# Side-chain edits in a minibinder against DegU

The target was the transcriptional regulatory protein DegU from Aliiroseovarius.

Target sequence: MKILLAVEDPTLSNSLNTALDTLPFHERLLVSTSRQALEAVGHGPFDLVILDYQLPDLQGMNTVSRLSRAFAQTKMALVLQGGSLELAQRAQQAGANAVLSRELDATDLARVLPLALRGKYVTLLNDLFHVNGRRPLSHLSEREIQVLRGLCDGLQNKEIAHSFSIQEVTVKMHMRAVVRKLGAKNRTHAAMIARDLNLI

Starting binder sequence: SNLPNISTGKDPPDLVVLYNSGGMVYVWFDGKWYVFDYDPDKLSEQDKKDLKELLRKLEKYDFDYLADILKKIYKIN

Here is the predicted structure of the unmutated complex.
């Protein structure tokens, strides 16, 4: 069994190496760029490629697709920072059977990587493994949904206010509630969450 | 509010697990979305029934690790 690690970040490579040390005997090759990963095709065959989406020379899903085609019939696990279902779907279309959060620690990776090796189609996003007892936010109010829809359509607060015949200060209050209830860091992040989960 | 259809024109994924978008847990498995409030105290009786069904299926199809994650979230032995 042979595994390619295409990872530059030392924290991620350390977590992956720690996780892989718990698996049955295998060879592994570490590369730190997508160009090096492409060059490593000749050192195959590989059973799994673990690819960091944050590689310095990786240019989005086009690079993922090129690597997937070059490593034909090899299983691929793509590691993402953050999570969106839309991004995970694009990764699967590009050839990744596993889409994993960068937040997974070595223990979680050791238990999940065997699924990737078996070719299971698995998406594990966000901080599921490190969150406990957190009180979830309720559904959005009808007004908050209207404000969120305007945000996702690219409207400014003034334009949203005009669209619904309400004042801009009222839109700002609803936007603050939307950001809080979605667990977002800011309004841009709230729009990303809403689009990724098709909430609107 | 429809959940996404995760069909990509290829075989559907075996499992999708999402968390932290508004305090909800989203699981796609076996052709179905399961959606739970992260707070165990807010699960409806139907949610509890659905969670038991999901856990049983996950264990049947060799996703025991992921069943264990859900058991930890919802404090199930």
């Amino acid at each position: 069994m042979k595994i390619l690690l295409a990872v530059e970040d030392p924290t991620l490579s350390n977590s992956l190496n720690t996780a892989l040390d718990t698996l049955p005997f295998h060879e592994r090759l570490l590369v730190s760029t997508s160009r090096q990963a492409l060059e490593a095709v000749g050192h195959g065959p590989f059973d799994l490629v673990i690819l960091d989406y944050q590689l310095p020379d990786l240019q989005g899903m086009n690079t993922v697709s090129r690597l997937s085609r070059a490593f034909a019939q090899t299983k691929m696990a793509l590691v993402l920072q953050g999570g969106s279902l839309e991004l995970a779907q694009r990764a699967q279309q590009a050839g990744a059977n596993a889409v994993l959060s960068r937040e997974l620690d070595a223990t979680d990776l050791a238990r999940v990587l065997p699924l990737a090796l078996r070719g299971k189609y698995v998406t594990l996003l966000n901080d599921l493994f490190h969150v406990n007892g957190r009180r979830p936010l309720s559904h959005l109010s009808e007004r908050e949904i209207q404000v969120l829809r305007g945000l996702c359509d690219g409207l400014q607060n003034k334009e949203i206010a005009h669209s619904f015949s309400i004042q801009e200060v009222t839109v700002k209050m609803h936007m603050r509630a939307v950001v809080r209830k979605l667990g977002a860091k800011n309004r841009t992040h709230a729009a990303m969450i809403a689009r990724d989960l098709n909430l609107i | 509010s429809n959940l996404p259809n995760i069909s990509t024109g290829k075989d559907p994924p075996d499992l999708v697990v999402l968390y932290n978008s508004g305090g909800m847990v989203y699981v796609w498995f076996d052709g179905k979305w399961y959606v739970f409030d992260y707070d165990p105290d807010k699960l409806s009786e139907q949610d509890k029934k659905d969670l038991k069904e999901l856990l049983r299926k996950l264990e049947k199809y060799d996703f025991d690790y992921l069943a264990d994650i859900l058991k930890k979230i919802y404090k199930i032995n």

All structures were modelled, and every binding effect is a prediction rather than a measurement.

## 1. Y to R at position 38

Binder loop residue Y38 rested against target V131 and P136. Replacing it with arginine likely left complex formation about the same. The binder shifted and R38 found no stable partner, suggesting that the tyrosine's contacts were dispensable.

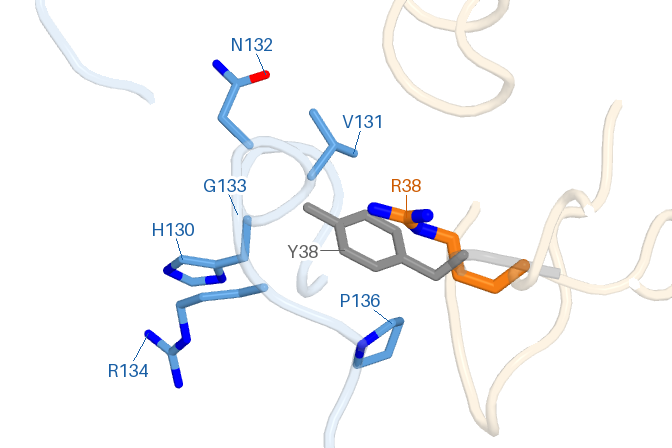
Y (gray) to R (orange) at position 38, with target residues including V131 and P136 in blue. These views use one predicted model apiece and draw its polar contacts as dashes; some don't hold up in repeat predictions, and the text doesn't count them.

## 2. I to H at position 6

Binder loop residue I6 lay against target helix residues L85 and Q89. Following the edit to histidine, the binder was predicted to bind more weakly. It could not be placed reliably, so a poor match between polar histidine and target L85 is only a tentative explanation.

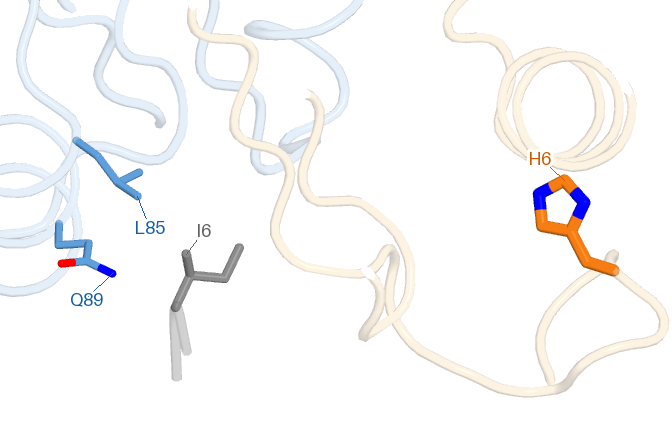
I to H at position 6, overlaid on the parent pose beside target L85 and Q89.

## 3. Y to Q at position 38

Glutamine replaced the loop tyrosine that contacted target V131 and P136. Swapped into the parent sequence, it hardly altered predicted binding. Q38 only grazed target R135 in a shifted pose, and binder Y26 left target L197, implying that these peripheral contacts mattered little.

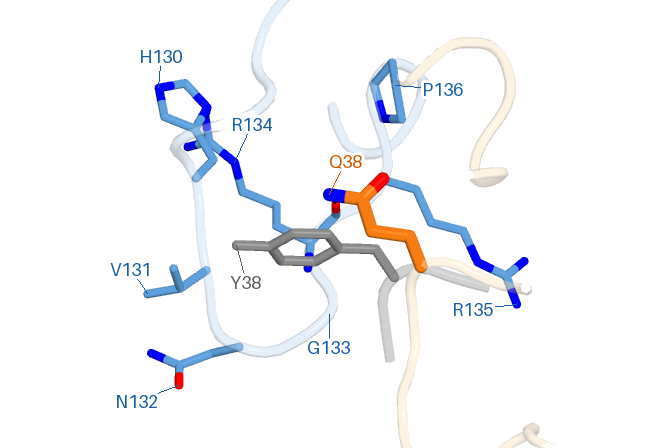
Y to Q at position 38, near target V131, R135 and P136.

## 4. L to I at position 15

In the binder's first strand, L15 formed backbone hydrogen bonds with target Y121 and T123. Isoleucine likely had little effect on complex formation. The binder moved, leaving I15 just brushing target Y121; the contacts did not explain this tolerance.

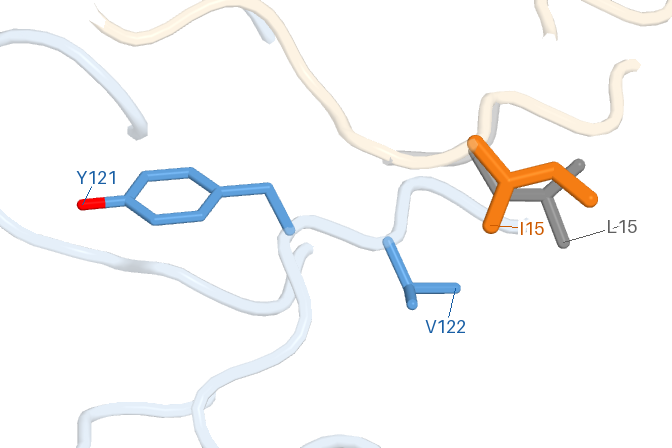
L to I at position 15, overlaid beside target Y121 and V122.

## 5. Y to V at position 19

Binder Y19, further along that strand, leaned on target L128. With valine there, the binder was expected to bind about as strongly as before. V19 skimmed target L85, L125 and N126 in a new pose, where a salt bridge from binder D62 to target R118 may have offset lost packing.

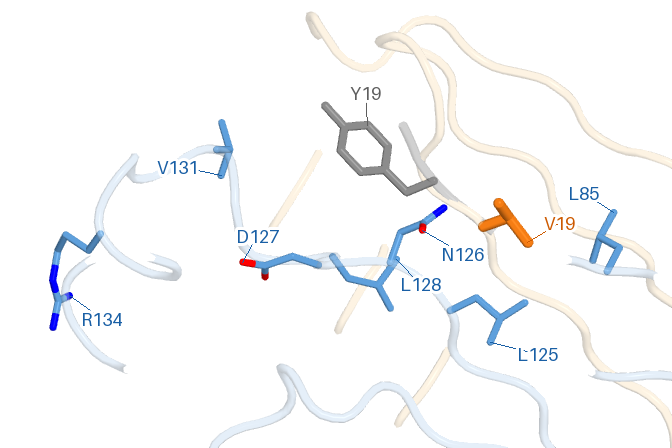
Y to V at position 19, near target L85, L125, N126 and L128.

## 6. I to F at position 6

Phenylalanine replaced the loop isoleucine beside target L85 and Q89. It greatly boosted predicted binding, and this design became the parent sequence. F6 kept both contacts and added target A88. As the pose adjusted, binder V16 met target V122, and binder Y61 gained a backbone hydrogen bond to target K120. The large nonpolar ring probably covered the helix surface better than isoleucine or histidine.

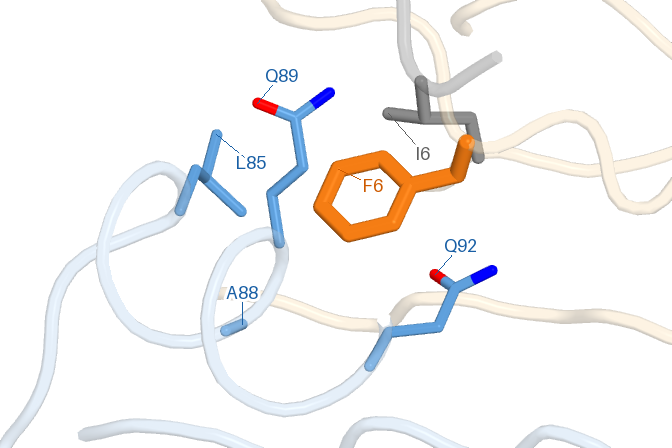
I to F at position 6, overlaid beside target L85, A88 and Q89.

## 7. Y to I at position 19 and F to Y at position 63

Binder Y19 now contacted target L85, L125 and N126, while binder loop residue F63 touched target K120. Together, the edits likely disfavored complex formation strongly. Y63 kept its partner, but I19 lost target N126 and binder V16 lost target V122. Removing the ring at position 19 may have mattered, although neither edit was tested alone.

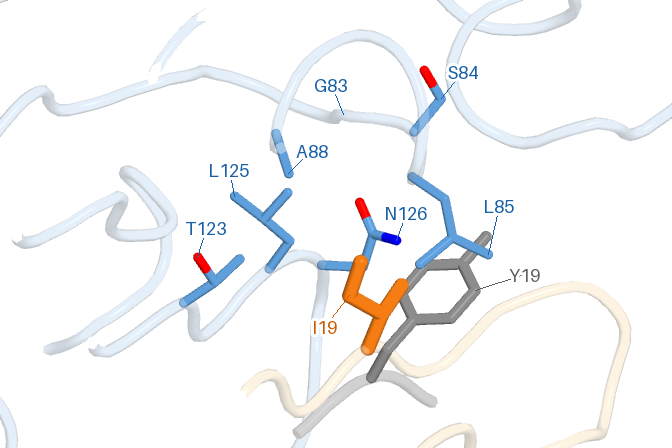
Y to I at position 19, near target L85, L125 and N126.

## 8. Y to N at position 19

Asparagine replaced the strand tyrosine spanning target L85, L125 and N126. Following this edit, modelled binding was far weaker. In the shifted pose, N19 hydrogen-bonded to target N126 but missed both leucines, and binder V16 left target V122. A small polar group apparently could not replace the hydrophobic packing.

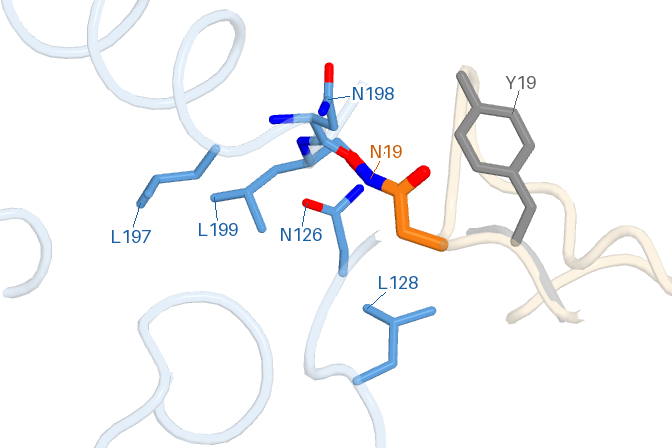
Y to N at position 19, overlaid beside target N126 and L128.

## 9. P to A at position 4 and L to Y at position 66

Binder loop residue P4 touched target L85, and L66, in the binder's second helix, touched target V122 and L124. Introduced into the parent sequence, the pair severely impaired predicted binding. The binder moved, with A4 grazing target Q89 and Y66 meeting target L115 and V122. Either a looser loop or an oversized helix side chain could have been responsible.

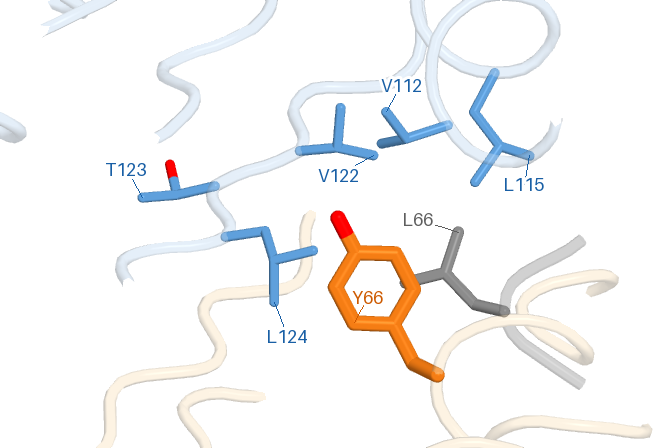
L to Y at position 66, near target L115, V122 and L124.

## 10. V to R at position 16

Binder strand residue V16 paired its backbone with target Y121 and T123 and packed against V122. Arginine likely made complex formation much less favorable. R16 instead hydrogen-bonded to target Q92, and binder D14 lost its backbone bond to target Y121. The long, charged side chain probably disrupted strand pairing.

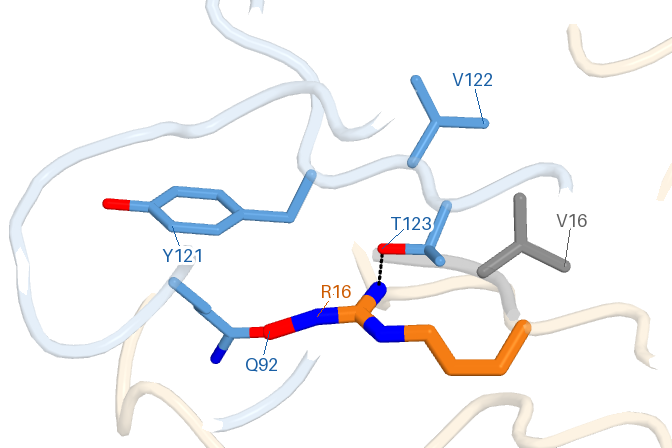
V to R at position 16, overlaid beside target Q92, Y121, V122 and T123.

## 11. D to T at position 14

Binder D14, just before the first strand, shared a backbone hydrogen bond with target Y121. After the edit to threonine, the binder was predicted to bind more weakly. T14 scarcely reached Y121, and binder V16, L18 and Y19 each lost a packing contact as the pose changed. Branched threonine may have distorted the entry into the strand.

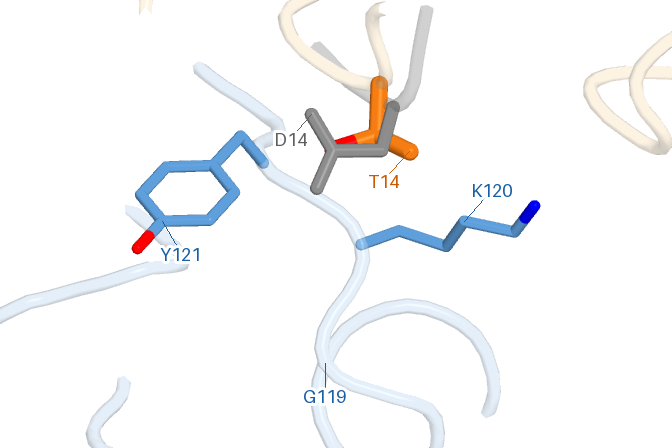
D to T at position 14, overlaid beside target K120 and Y121.

## 12. L to F at position 3 and F to I at position 6

In the binder's opening loop, L3 brushed target L85, while F6 covered target L85, A88 and Q89. Placed in the parent sequence, these edits sharply reduced computed binding. The binder shifted, F3 met target N198, and I6 only skimmed target Q92. Loss of the position 6 ring was a plausible cause given design 6, though F3 may have contributed.

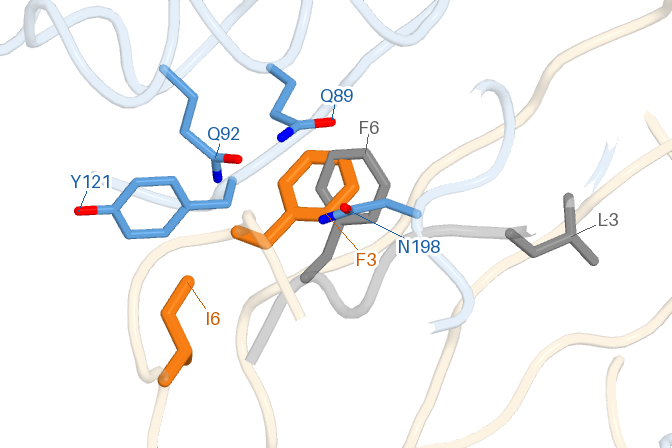
L to F at position 3 and F to I at position 6, overlaid near target Q89, Q92 and N198.

## 13. N to I at position 20

Binder strand residue N20 paired with the backbone of target L125 and touched L128. Isoleucine likely favored complex formation, and it joined the parent sequence. I20 kept the backbone bond, added another to target D127 and packed against N126, although the shift took binder F6 off target L85. Isoleucine's preference for strands may have extended the pairing.

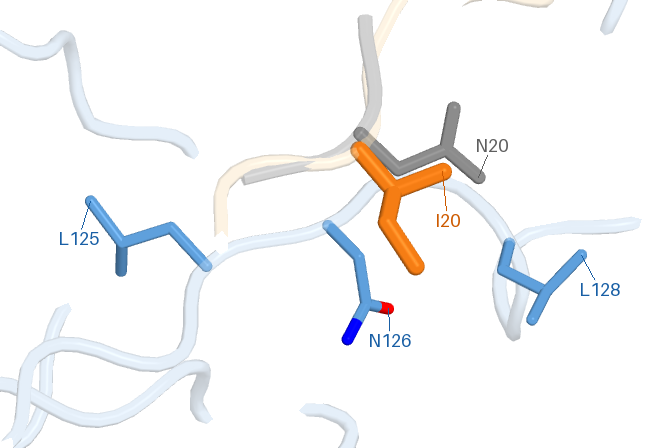
N to I at position 20, overlaid beside target L125, N126 and L128.

## 14. Y to F at position 19

In the new parent sequence, binder Y19 lay against target L85 and L125. Following the edit to phenylalanine, predicted binding was about as strong as before. F19 retained both leucines and reached target D127, suggesting that the hydroxyl was unnecessary. Tyrosine stayed in the parent sequence.

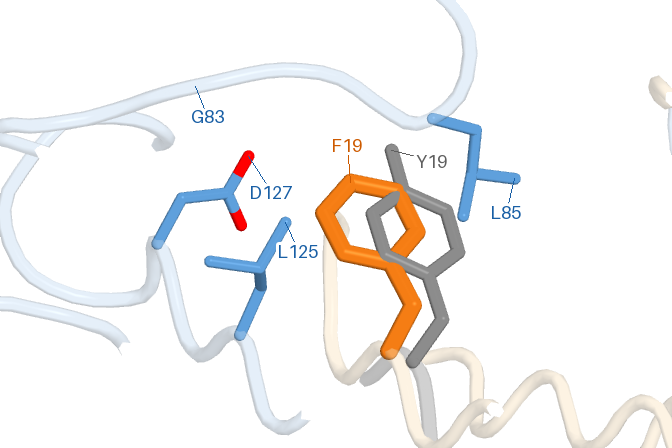
Y to F at position 19, near target L85, L125 and D127.

## 15. Y to L at position 19

Leucine replaced the same tyrosine beside target L85 and L125. Swapped into the parent sequence, it greatly impaired modelled binding. L19 still touched both residues in a shifted pose, so the contacts alone did not explain the loss. A flat ring seemingly mattered once this position faced the two leucines, unlike in the starting binder, which tolerated valine.

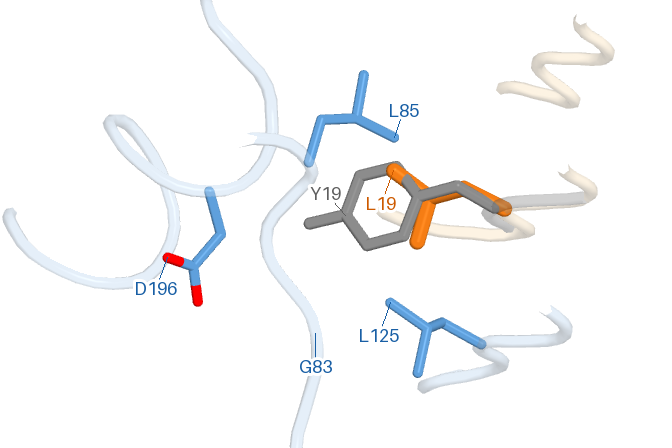
Y to L at position 19, near target L85 and L125.

## 16. Y to W at position 65

Binder helix residue Y65 hydrogen-bonded to target D108 and packed against D108, R111, V112 and L124. Tryptophan likely disfavored complex formation by a wide margin. W65 gained target L115 and V122 but lost D108, while binder F63 and I69 left target V122 and L124, respectively. The bulkier ring probably displaced the helix.

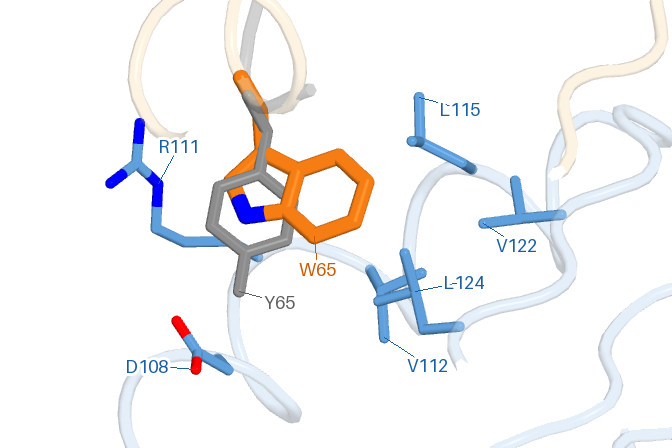
Y to W at position 65, overlaid beside target D108, R111, V112 and L115.

## 17. L to V at position 15 and I to R at position 69

Binder strand residue L15 touched target Q92 and Y121, and binder helix residue I69 touched target L124. Following both edits, the binder was predicted to bind more strongly and became the parent sequence. V15 kept Y121, while R69 kept L124 and formed a salt bridge with target D108. In the adjusted pose, binder F6 gained a backbone hydrogen bond to target Q92. Charge pairing plausibly helped, but neither edit was isolated.

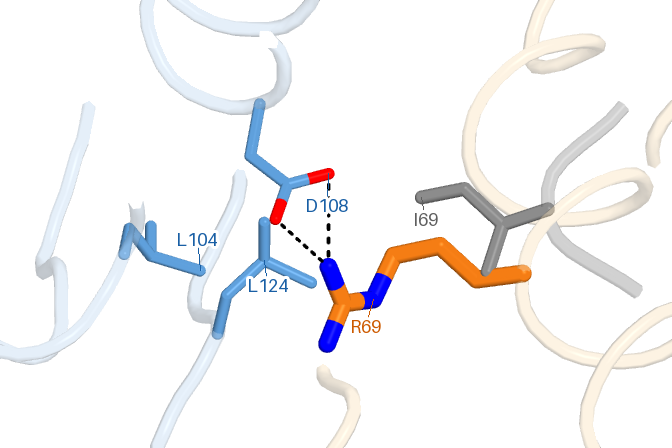
I to R at position 69, near target L104, D108 and L124.

## 18. Y to F at position 65 and L to M at position 66

On the binder's second helix, Y65 contacted target D108, R111, V112 and L124, and L66 contacted target V122 and L124. The two edits left predicted binding essentially unaltered and were not carried forward. F65 lost only D108, including the hydrogen bond, and M66 kept only L124. Similarly sized nonpolar side chains apparently preserved enough packing.

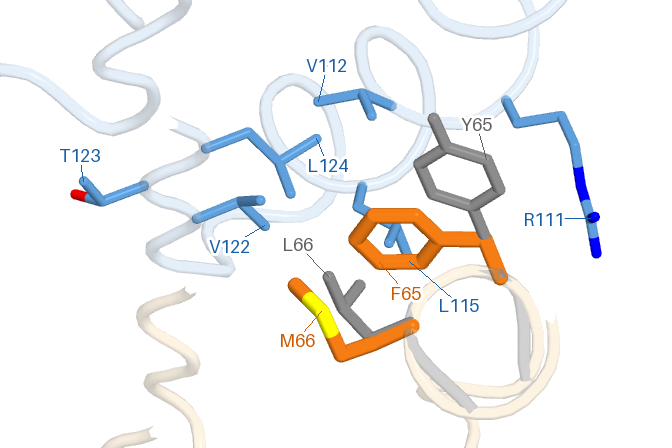
Y to F at position 65 and L to M at position 66, overlaid near target R111, V112, V122 and L124.

## The best design and what the predictions favor

Design 17 ranked best, with predicted binding far stronger than at the start. It carried I to F at position 6, L to V at position 15, N to I at position 20 and I to R at position 69.

Final binder sequence: SNLPNFSTGKDPPDVVVLYISGGMVYVWFDGKWYVFDYDPDKLSEQDKKDLKELLRKLEKYDFDYLADRLKKIYKIN

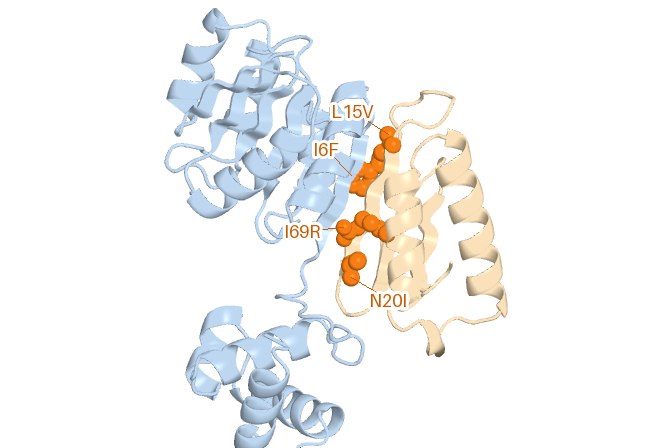
The final complex, with the target pale blue, the binder pale orange and side chains that differ from the start as orange spheres.

The predictions favor a binder whose residues 14 to 20 pair backbone to backbone with target Y121 to D127, with aspartate at 14, valine at 16 and isoleucine at 20. They also favor two aromatic rings: phenylalanine at 6 against target L85, A88 and Q89, and tyrosine or phenylalanine at 19 against target L85 and L125. On the binder's helix, they support tyrosine or phenylalanine at 65, leucine or methionine at 66, and arginine at 69 near target D108, the last tested only alongside valine at 15. Binder position 38 appeared to matter little.

The predictions argue against histidine or isoleucine at 6, threonine at 14, arginine at 16, nonaromatic residues at 19 once binder F6 is present, and tryptophan at 65. Tyrosine at 66 is also suspect, although it was tested only in a pair.